# Side-chain edits in a minibinder for a Chryseobacterium DUF6759 protein

The starting design was a 73-residue minibinder that laid a four-stranded sheet and a helix against its target, a DUF6759 domain-containing protein from Chryseobacterium. All structures and binding outcomes here were predicted by computer, and none came from an experiment.

Target sequence: MRKLLTCFGIILLLGHCNTTHNNYPTASSSTSDKEYHEVMKTYKFETAEVLNYLLNDVSPENPKTAITIENTSRCNIVITVSGGNSYYKKIPIAVGKIGSVMIPKNQTYRLSGMVCKSSYQTSKYITNAYSVKLSD

Starting binder sequence: GILLEYFIFRRNGKIYHLWAYMDPDGEFYVLTVIIDRYDSNGNYEKQEYMDIPAKDEEELLELLEEVKRTFQQ

A model of the two together, with the target as the first chain:
Amino acid sequence: MRKLLTCFGIILLLGHCNTTHNNYPTASSSTSDKEYHEVMKTYKFETAEVLNYLLNDVSPENPKTAITIENTSRCNIVITVSGGNSYYKKIPIAVGKIGSVMIPKNQTYRLSGMVCKSSYQTSKYITNAYSVKLSD
Amino acid sequence: GILLEYFIFRRNGKIYHLWAYMDPDGEFYVLTVIIDRYDSNGNYEKQEYMDIPAKDEEELLELLEEVKRTFQQ
Repeated sequence: MRKLLTCFGIILLLGHCNTTHNNYPTASSSTSDKEYHEVMKTYKFETAEVLNYLLNDVSPENPKTAITIENTSRCNIVITVSGGNSYYKKIPIAVGKIGSVMIPKNQTYRLSGMVCKSSYQTSKYITNAYSVKLSD
Repeated sequence: GILLEYFIFRRNGKIYHLWAYMDPDGEFYVLTVIIDRYDSNGNYEKQEYMDIPAKDEEELLELLEEVKRTFQQ
């Protein structure tokens, strides 16, 4: 999604915000927003792994792939990615932004969390890069 | 966002343009990195991007330095 809309990424314009800076509606104190704030205190982004993955084309030998999650809801959210072999990560994703995480491939993962006041859950066997867009 | 950094780098025969932005929304900081890739003839190929959450400005600037180290080398 963002890649194609990033023809929108006529980027020299405004950076890449999916919206220009405006009075983007901020959901009031919701459960997901409170969790987002708490998770942000200890969250450590996997900057080097994700960055290097983006620069390299997919290699069959790479034991990991990426999950990307676009938050098109009006709330800050936290998405939990859990899977086999005890994989577990909480990903805080601000309104209008994309969270990314590297995961071991060829396993089933559960993505779950609150999107504003709605519960979200899905399970997916992931062998290659996987992207999902969440809305409220 | 507010543009913090722009630079061009080469890797594996490709040409990359990178922009890094700060997106303030009153309470939080997000460092947004946008990367355009061009082939050796200058033809546009694709864009990648990521949003890196930061709890405060100090952390955002540290993340920006990490981005610079990753791509400017």

The binder's fourth strand ran through the interface. Its Met50 lay among target Phe45, Val50, Leu51 and Leu54, its Asp51 hydrogen-bonded to target His16 and the backbone of Ile98, and its Pro53 rested against target Met40 and Tyr43. On one side, binder Asp23 formed a salt bridge with target Lys97. On the other, the binder's helix covered target Thr47, Leu51 and Leu55.

## 1. Ile34Glu/Asp51Glu

The Ile34Glu/Asp51Glu variant ranked far worse than the starting design, which remained the current lead. Binder Ile34 and Asp51 had both contacted target His16, with Asp51 also reaching Lys97 and Ile98. With the glutamates, the binder could not be placed reliably. Charging a hydrophobic position or lengthening a hydrogen-bonding side chain could each have been responsible.

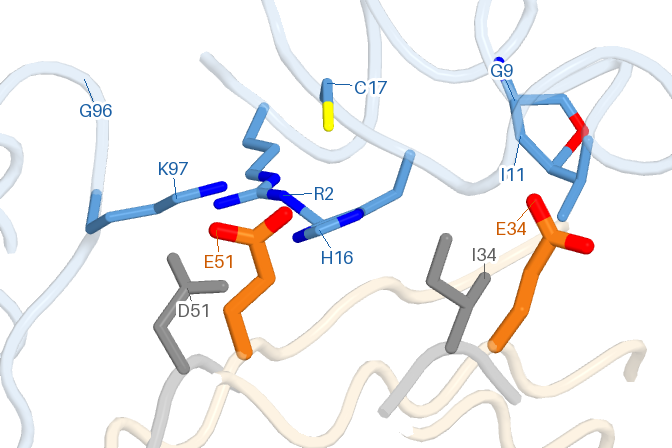
Asp51Glu and Ile34Glu laid onto the earlier pose, with old side chains gray, new ones orange, and target residues including His16 and Lys97 blue. Dashes in these pictures mark polar contacts in a single prediction; the text counts only contacts that most of the models share.

## 2. Asp25Val

With Asp25Val, computed binding went up sharply, and this variant became the current lead. The aspartate, on the binder's second strand, had no consistent partner, whereas valine settled against target Tyr36 and Ala94. A small hydrophobic side chain probably suited that patch better than a carboxylate. The binder also shifted: its Thr32 gained a hydrogen bond to target Lys97 and its Pro53 reached target Phe45, while its Phe9 left target Leu55.

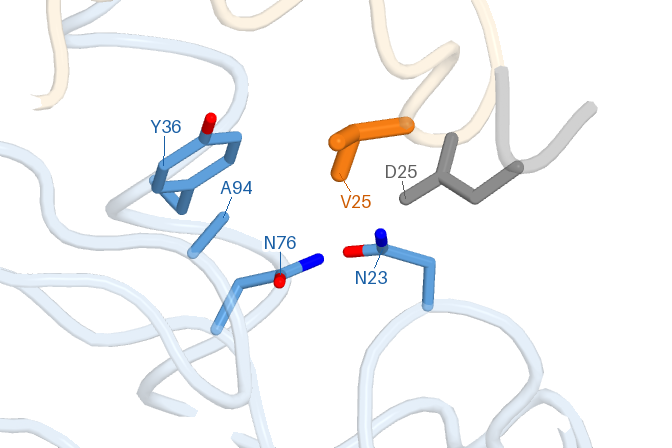
Asp25Val beside target Tyr36, Asn76 and Ala94.

## 3. Tyr16Phe

Tyr16Phe left the ranking about where it was and was not kept. Either ring on the second strand lay against target Leu55, suggesting that the hydroxyl added little. The pose moved and binder Ile34 met target His16, without evident benefit.

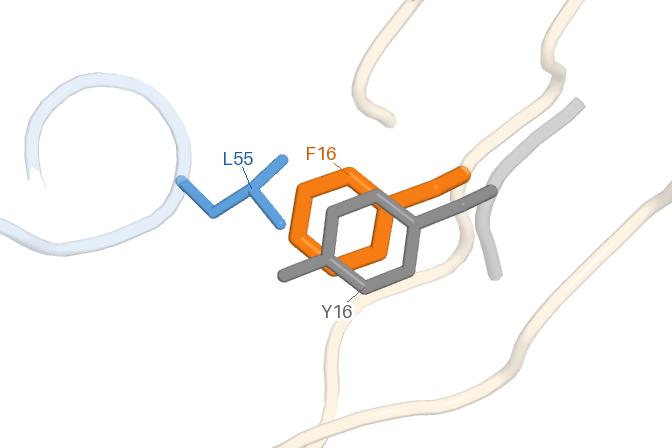
Tyr16Phe next to target Leu55.

## 4. Tyr49Arg

Computed binding held steady with Tyr49Arg, so the current lead stood. The fourth-strand tyrosine had only grazed target Leu54. Arginine hydrogen-bonded to the backbone of target Gly96 but brought its positive charge near target Lys97, which lost its hydrogen bond with binder Thr32. Gain and cost may have cancelled.

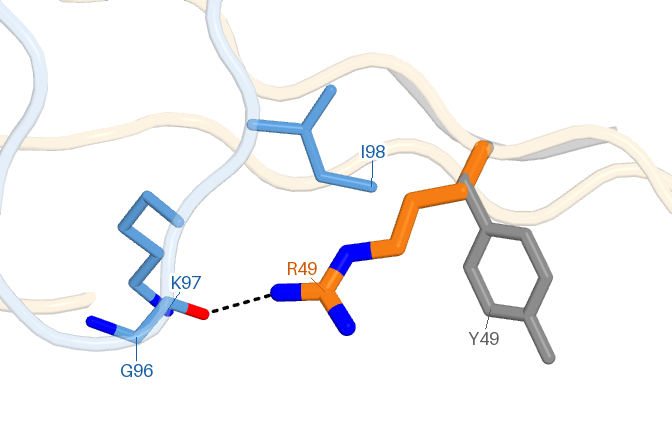
Tyr49Arg with target Gly96, Lys97 and Ile98.

## 5. Ile8Thr/Tyr49Arg

The pair Ile8Thr/Tyr49Arg ranked about level with the current lead and was set aside. Binder position 8, on the first strand, made no lasting contact with either side chain. Arg49 again bonded to the target's Gly96 backbone near the like charge of Lys97, and this time also leaned on target Ile98, to no net advantage.

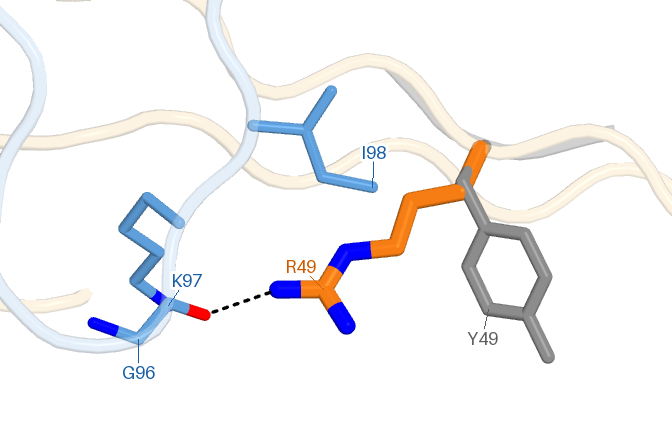
The Tyr49Arg edit of this pair, near target Gly96, Lys97 and Ile98.

## 6. Phe28Ser

After Phe28Ser, the modelled interface neither improved nor deteriorated, and the edit was not retained. The third-strand phenylalanine had covered target Tyr36, His37 and Met40, which serine hardly reached, and binder Glu27 lost its contact with target His37. The contacts did not explain this tolerance: a ring can look well seated yet contribute little to the ranking.

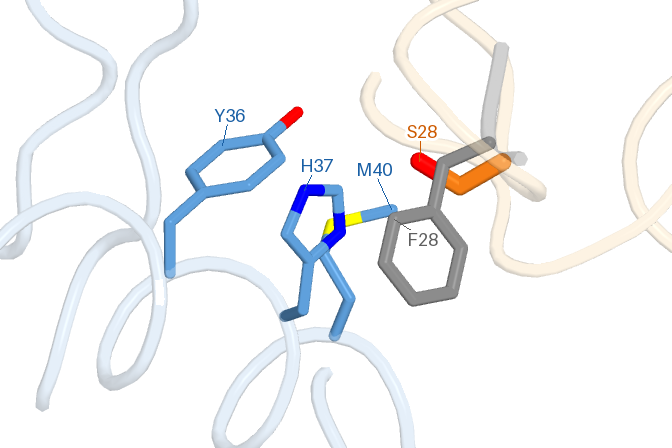
Phe28Ser facing target Tyr36, His37 and Met40.

## 7. Tyr6Trp/Val30Phe

Tyr6Trp/Val30Phe sent computed binding far down and was dropped. Binder position 6 had no stable contact before or after. On the third strand, Val30 had rested on target Lys97, and phenylalanine reached target Ala94 as well. The pose shifted and new contacts formed, but binder Val25 lost target Tyr36 and Ala94, and binder Asp23 no longer lay against Lys97. The larger ring may have displaced Val25, although neither edit was tested alone.

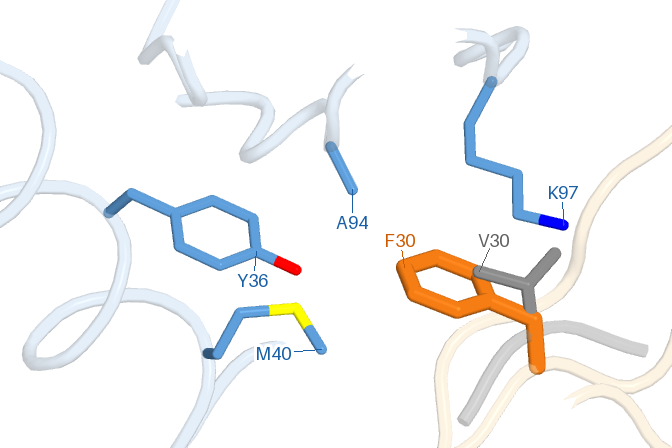
Val30Phe among target Tyr36, Met40, Ala94 and Lys97.

## 8. Pro53Trp

With Pro53Trp the modelled interface deteriorated severely, leaving the current lead in place. Proline had nestled among target Met40, Tyr43, Phe45 and Pro92, while the tryptophan variant had no dependable pose. The fit probably relied on proline's compact ring or on the backbone shape it imposed.

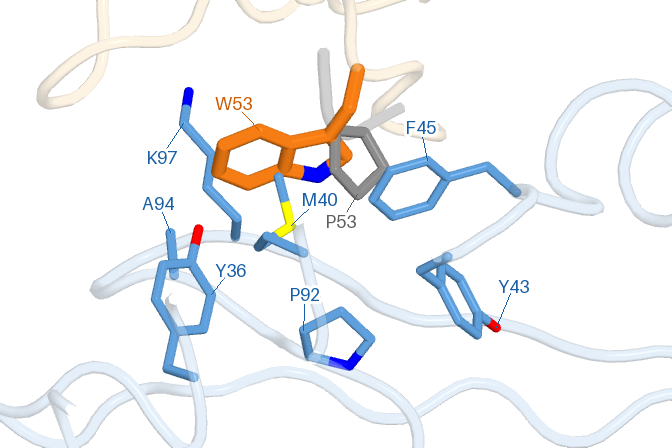
Pro53Trp with target Met40, Tyr43, Phe45 and Pro92.

## 9. Arg10Gly

Arg10Gly made no appreciable difference to computed binding and was not adopted. Neither residue at this first-strand position held a contact with the target, consistent with a side chain that played little part in the interface.

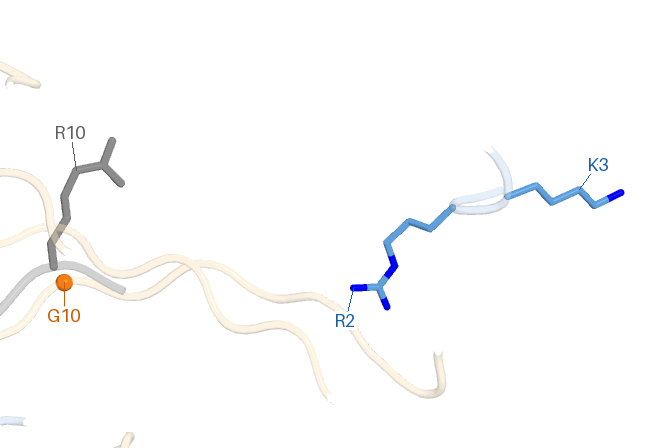
Arg10Gly with target Arg2 and Lys3.

## 10. Val30Trp/Pro53Ile

The Val30Trp/Pro53Ile variant ranked far worse and was discarded. Binder Val30 had contacted target Lys97, and Pro53 had occupied the hydrophobic patch around target Met40 and Phase45. No trustworthy placement emerged after the edits. Both added bulk where the chains already met, but their effects could not be separated.

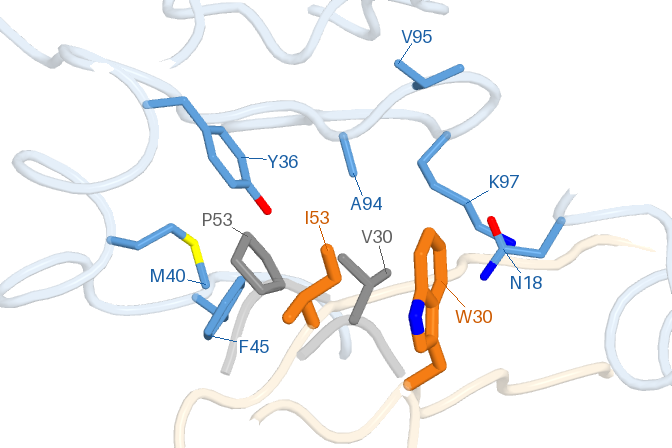
Pro53Ile and Val30Trp near target Met40, Phe45, Ala94 and Lys97.

## 11. Pro53Thr

Under Pro53Thr, computed binding went down steeply, so proline stayed. Its contacts with target Met40, Tyr43, Phe45 and Pro92 gave way to an uncertain pose. Threonine is close to proline in size, so bulk alone seemed unlikely to explain this position's sensitivity.

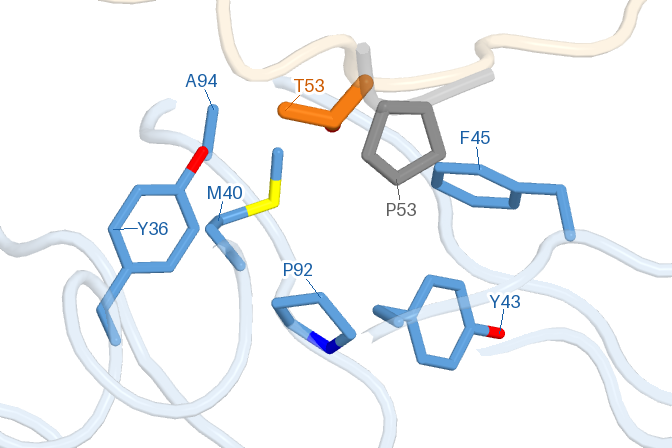
Pro53Thr beside target Met40, Tyr43, Phe45 and Pro92.

## 12. Lys46Tyr

Lys46Tyr ranked much like the current lead and did not replace it. The fourth-strand lysine had skimmed target Leu54, and tyrosine only brushed target Leu54 and Asp57, while binder Glu48 lost its contact with Leu54. The ring apparently found little surface to bury.

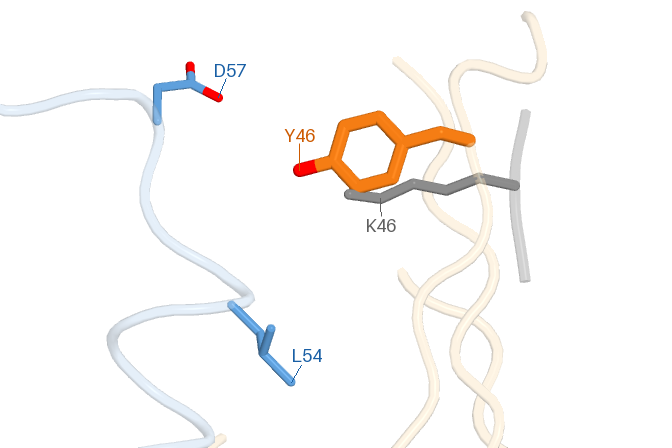
Lys46Tyr near target Leu54 and Asp57.

## 13. Pro24Thr

The modelled interface was about as good with Pro24Thr as without, and the edit was left behind. Neither residue at this second-strand position engaged the target. Elsewhere, a salt bridge formed between binder Glu59 and target Lys44, while binder Thr32 lost its hydrogen bond to target Lys97 and binder Lys55 parted from target Lys41.

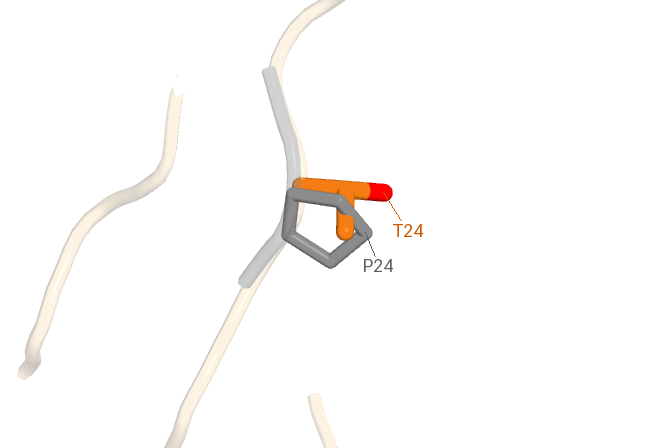
Pro24Thr, with no target residue close enough to be drawn.

## 14. Pro53Leu

Pro53Leu ranked far worse than the current lead, which kept its proline. The fit against target Met40, Tyr43, Phe45 and Pro92 was again replaced by an unreliable placement. Since hydrophobic leucine failed as threonine and tryptophan had, proline's particular shape or backbone restraint seemed the likeliest requirement.

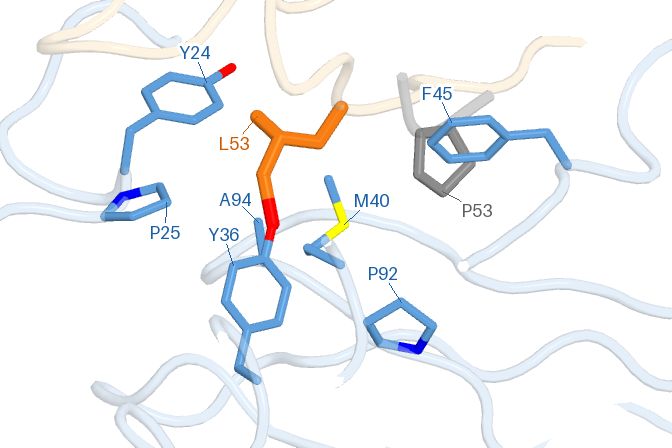
Pro53Leu with target Tyr36, Met40, Phe45 and Pro92.

## 15. Arg37Gln

Arg37Gln left computed binding essentially unchanged and was not carried forward. The third-strand arginine had formed a salt bridge with target Asp57, whereas glutamine made only glancing contact with target Leu55. Binder Thr70 gained a contact with target Ala48. The bridge seemed dispensable, as charge pairs often are when water competes for them.

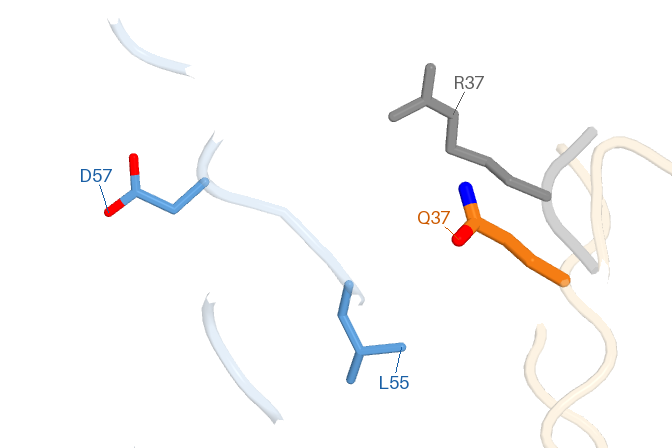
Arg37Gln alongside target Leu55 and Asp57.

## 16. Trp19Met/Asp23Gln

With Trp19Met/Asp23Gln, both on the second strand, the modelled interface deteriorated greatly, and neither edit was kept. Position 19 had no regular target partner in either form. Glutamine replaced Asp23's salt bridge to target Lys97 with a hydrogen bond. As the pose shifted, binder Val25 lost target Tyr36, binder Pro53 lost target Phe45, and binder Thr32 lost its bond to Lys97. Removing the charge was a plausible cause, but losing the tryptophan might also have disturbed the binder's sheet.

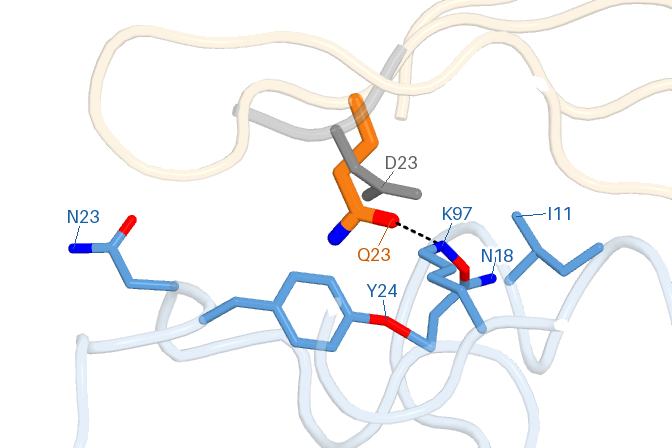
Asp23Gln with target Asn18, Tyr24 and Lys97.

## 17. Leu63Tyr/Phe71Ala

Leu63Tyr/Phe71Ala improved the modelled interface, making this variant the current lead. In the binder's helix, Leu63 had scarcely reached target Thr47, but tyrosine lay against target Phe45 and hydrogen-bonded to its backbone. Alanine gave up most of Phe71's contact with target Leu51 and Leu55.

The binder resettled, bringing its Phe9 onto target Leu55, its Glu59 into a salt bridge with target Lys44, and its Glu66 into a hydrogen bond with target Thr47. Losses included binder Arg37's bridge and Pro53's contact with target Phe45. Tyrosine's ring and hydroxyl may have suited the target loop, or alanine may have made room for the shift; neither edit was isolated.

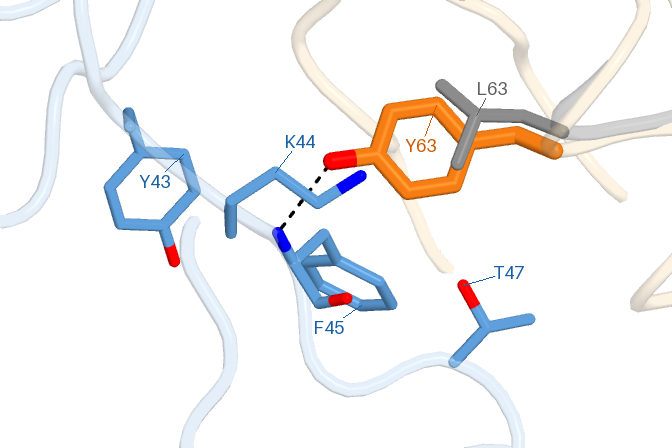
Leu63Tyr beside target Tyr43, Lys44, Phe45 and Thr47.

## 18. Glu66Arg

Computed binding stayed about level with Glu66Arg, and the current lead was retained. Arginine still lay against target Thr47 but lacked glutamate's hydrogen bond to it. Neither that bond nor the sign of the charge appeared important at this helix position.

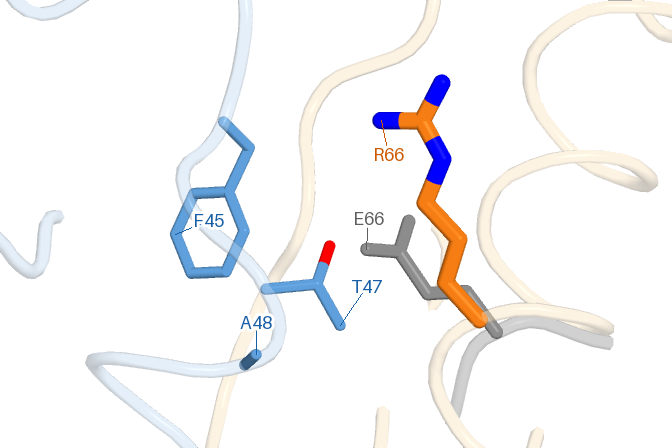
Glu66Arg near target Phe45, Thr47 and Ala48.

## 19. Tyr16Phe/Phe28Ser

Together, Tyr16Phe/Phe28Ser ranked about the same as the current lead and were not taken up. Binder Tyr16 had by now acquired a hydrogen bond to the backbone of target Leu55, and phenylalanine kept only the ring contact. Ser28 again hardly reached target Tyr36, His37 and Met40. Binder Arg37 and Lys55 regained target Asp57 and Lys41, respectively, perhaps offsetting the losses.

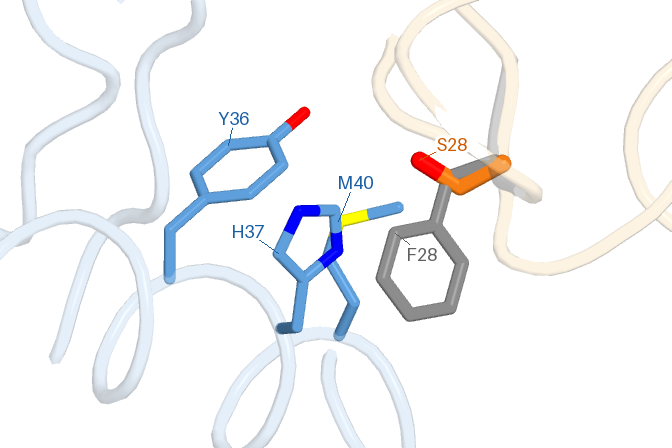
The Phe28Ser edit of this pair, opposite target Tyr36, His37 and Met40.

## The final design and what the target wants

The best design overall was variant 17, which carried Asp25Val/Leu63Tyr/Phe71Ala. It ranked far better than the start, and its interface was predicted with confidence.

Final binder sequence: GILLEYFIFRRNGKIYHLWAYMDPVGEFYVLTVIIDRYDSNGNYEKQEYMDIPAKDEEELLEYLEEVKRTAQQ

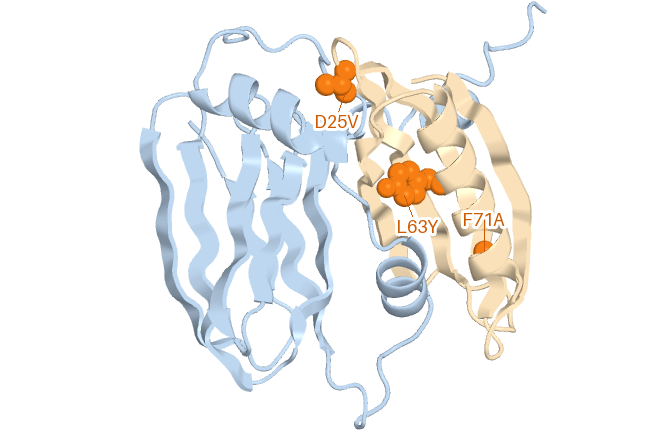
The whole final complex, with the target pale blue, the binder pale orange, and the Asp25Val, Leu63Tyr and Phe71Ala side chains as orange spheres.

The clearest preferences in the predictions were for proline at binder position 53, against target Met40, Tyr43 and Pro92, and for hydrophobic valine over aspartate at position 25, beside target Ala94. They also favored tyrosine at 63, against target Phe45, in combination with alanine at 71. The best design kept Met50 in the hydrophobic patch around target Leu51, though that position was never varied. Around target Lys97 it kept the short acidic Asp23 and Asp51 and the small Val30, whose importance was inferred only from paired edits.

Binder positions 8, 10, 16, 24, 28, 37, 46, 49 and 66 tolerated the replacements tried, without predicted gain. Above all, the predictions argued against replacing Pro53 and, less certainly, against placing a large aromatic at 30, neutralizing Asp23, or introducing glutamates at 34 and 51 together.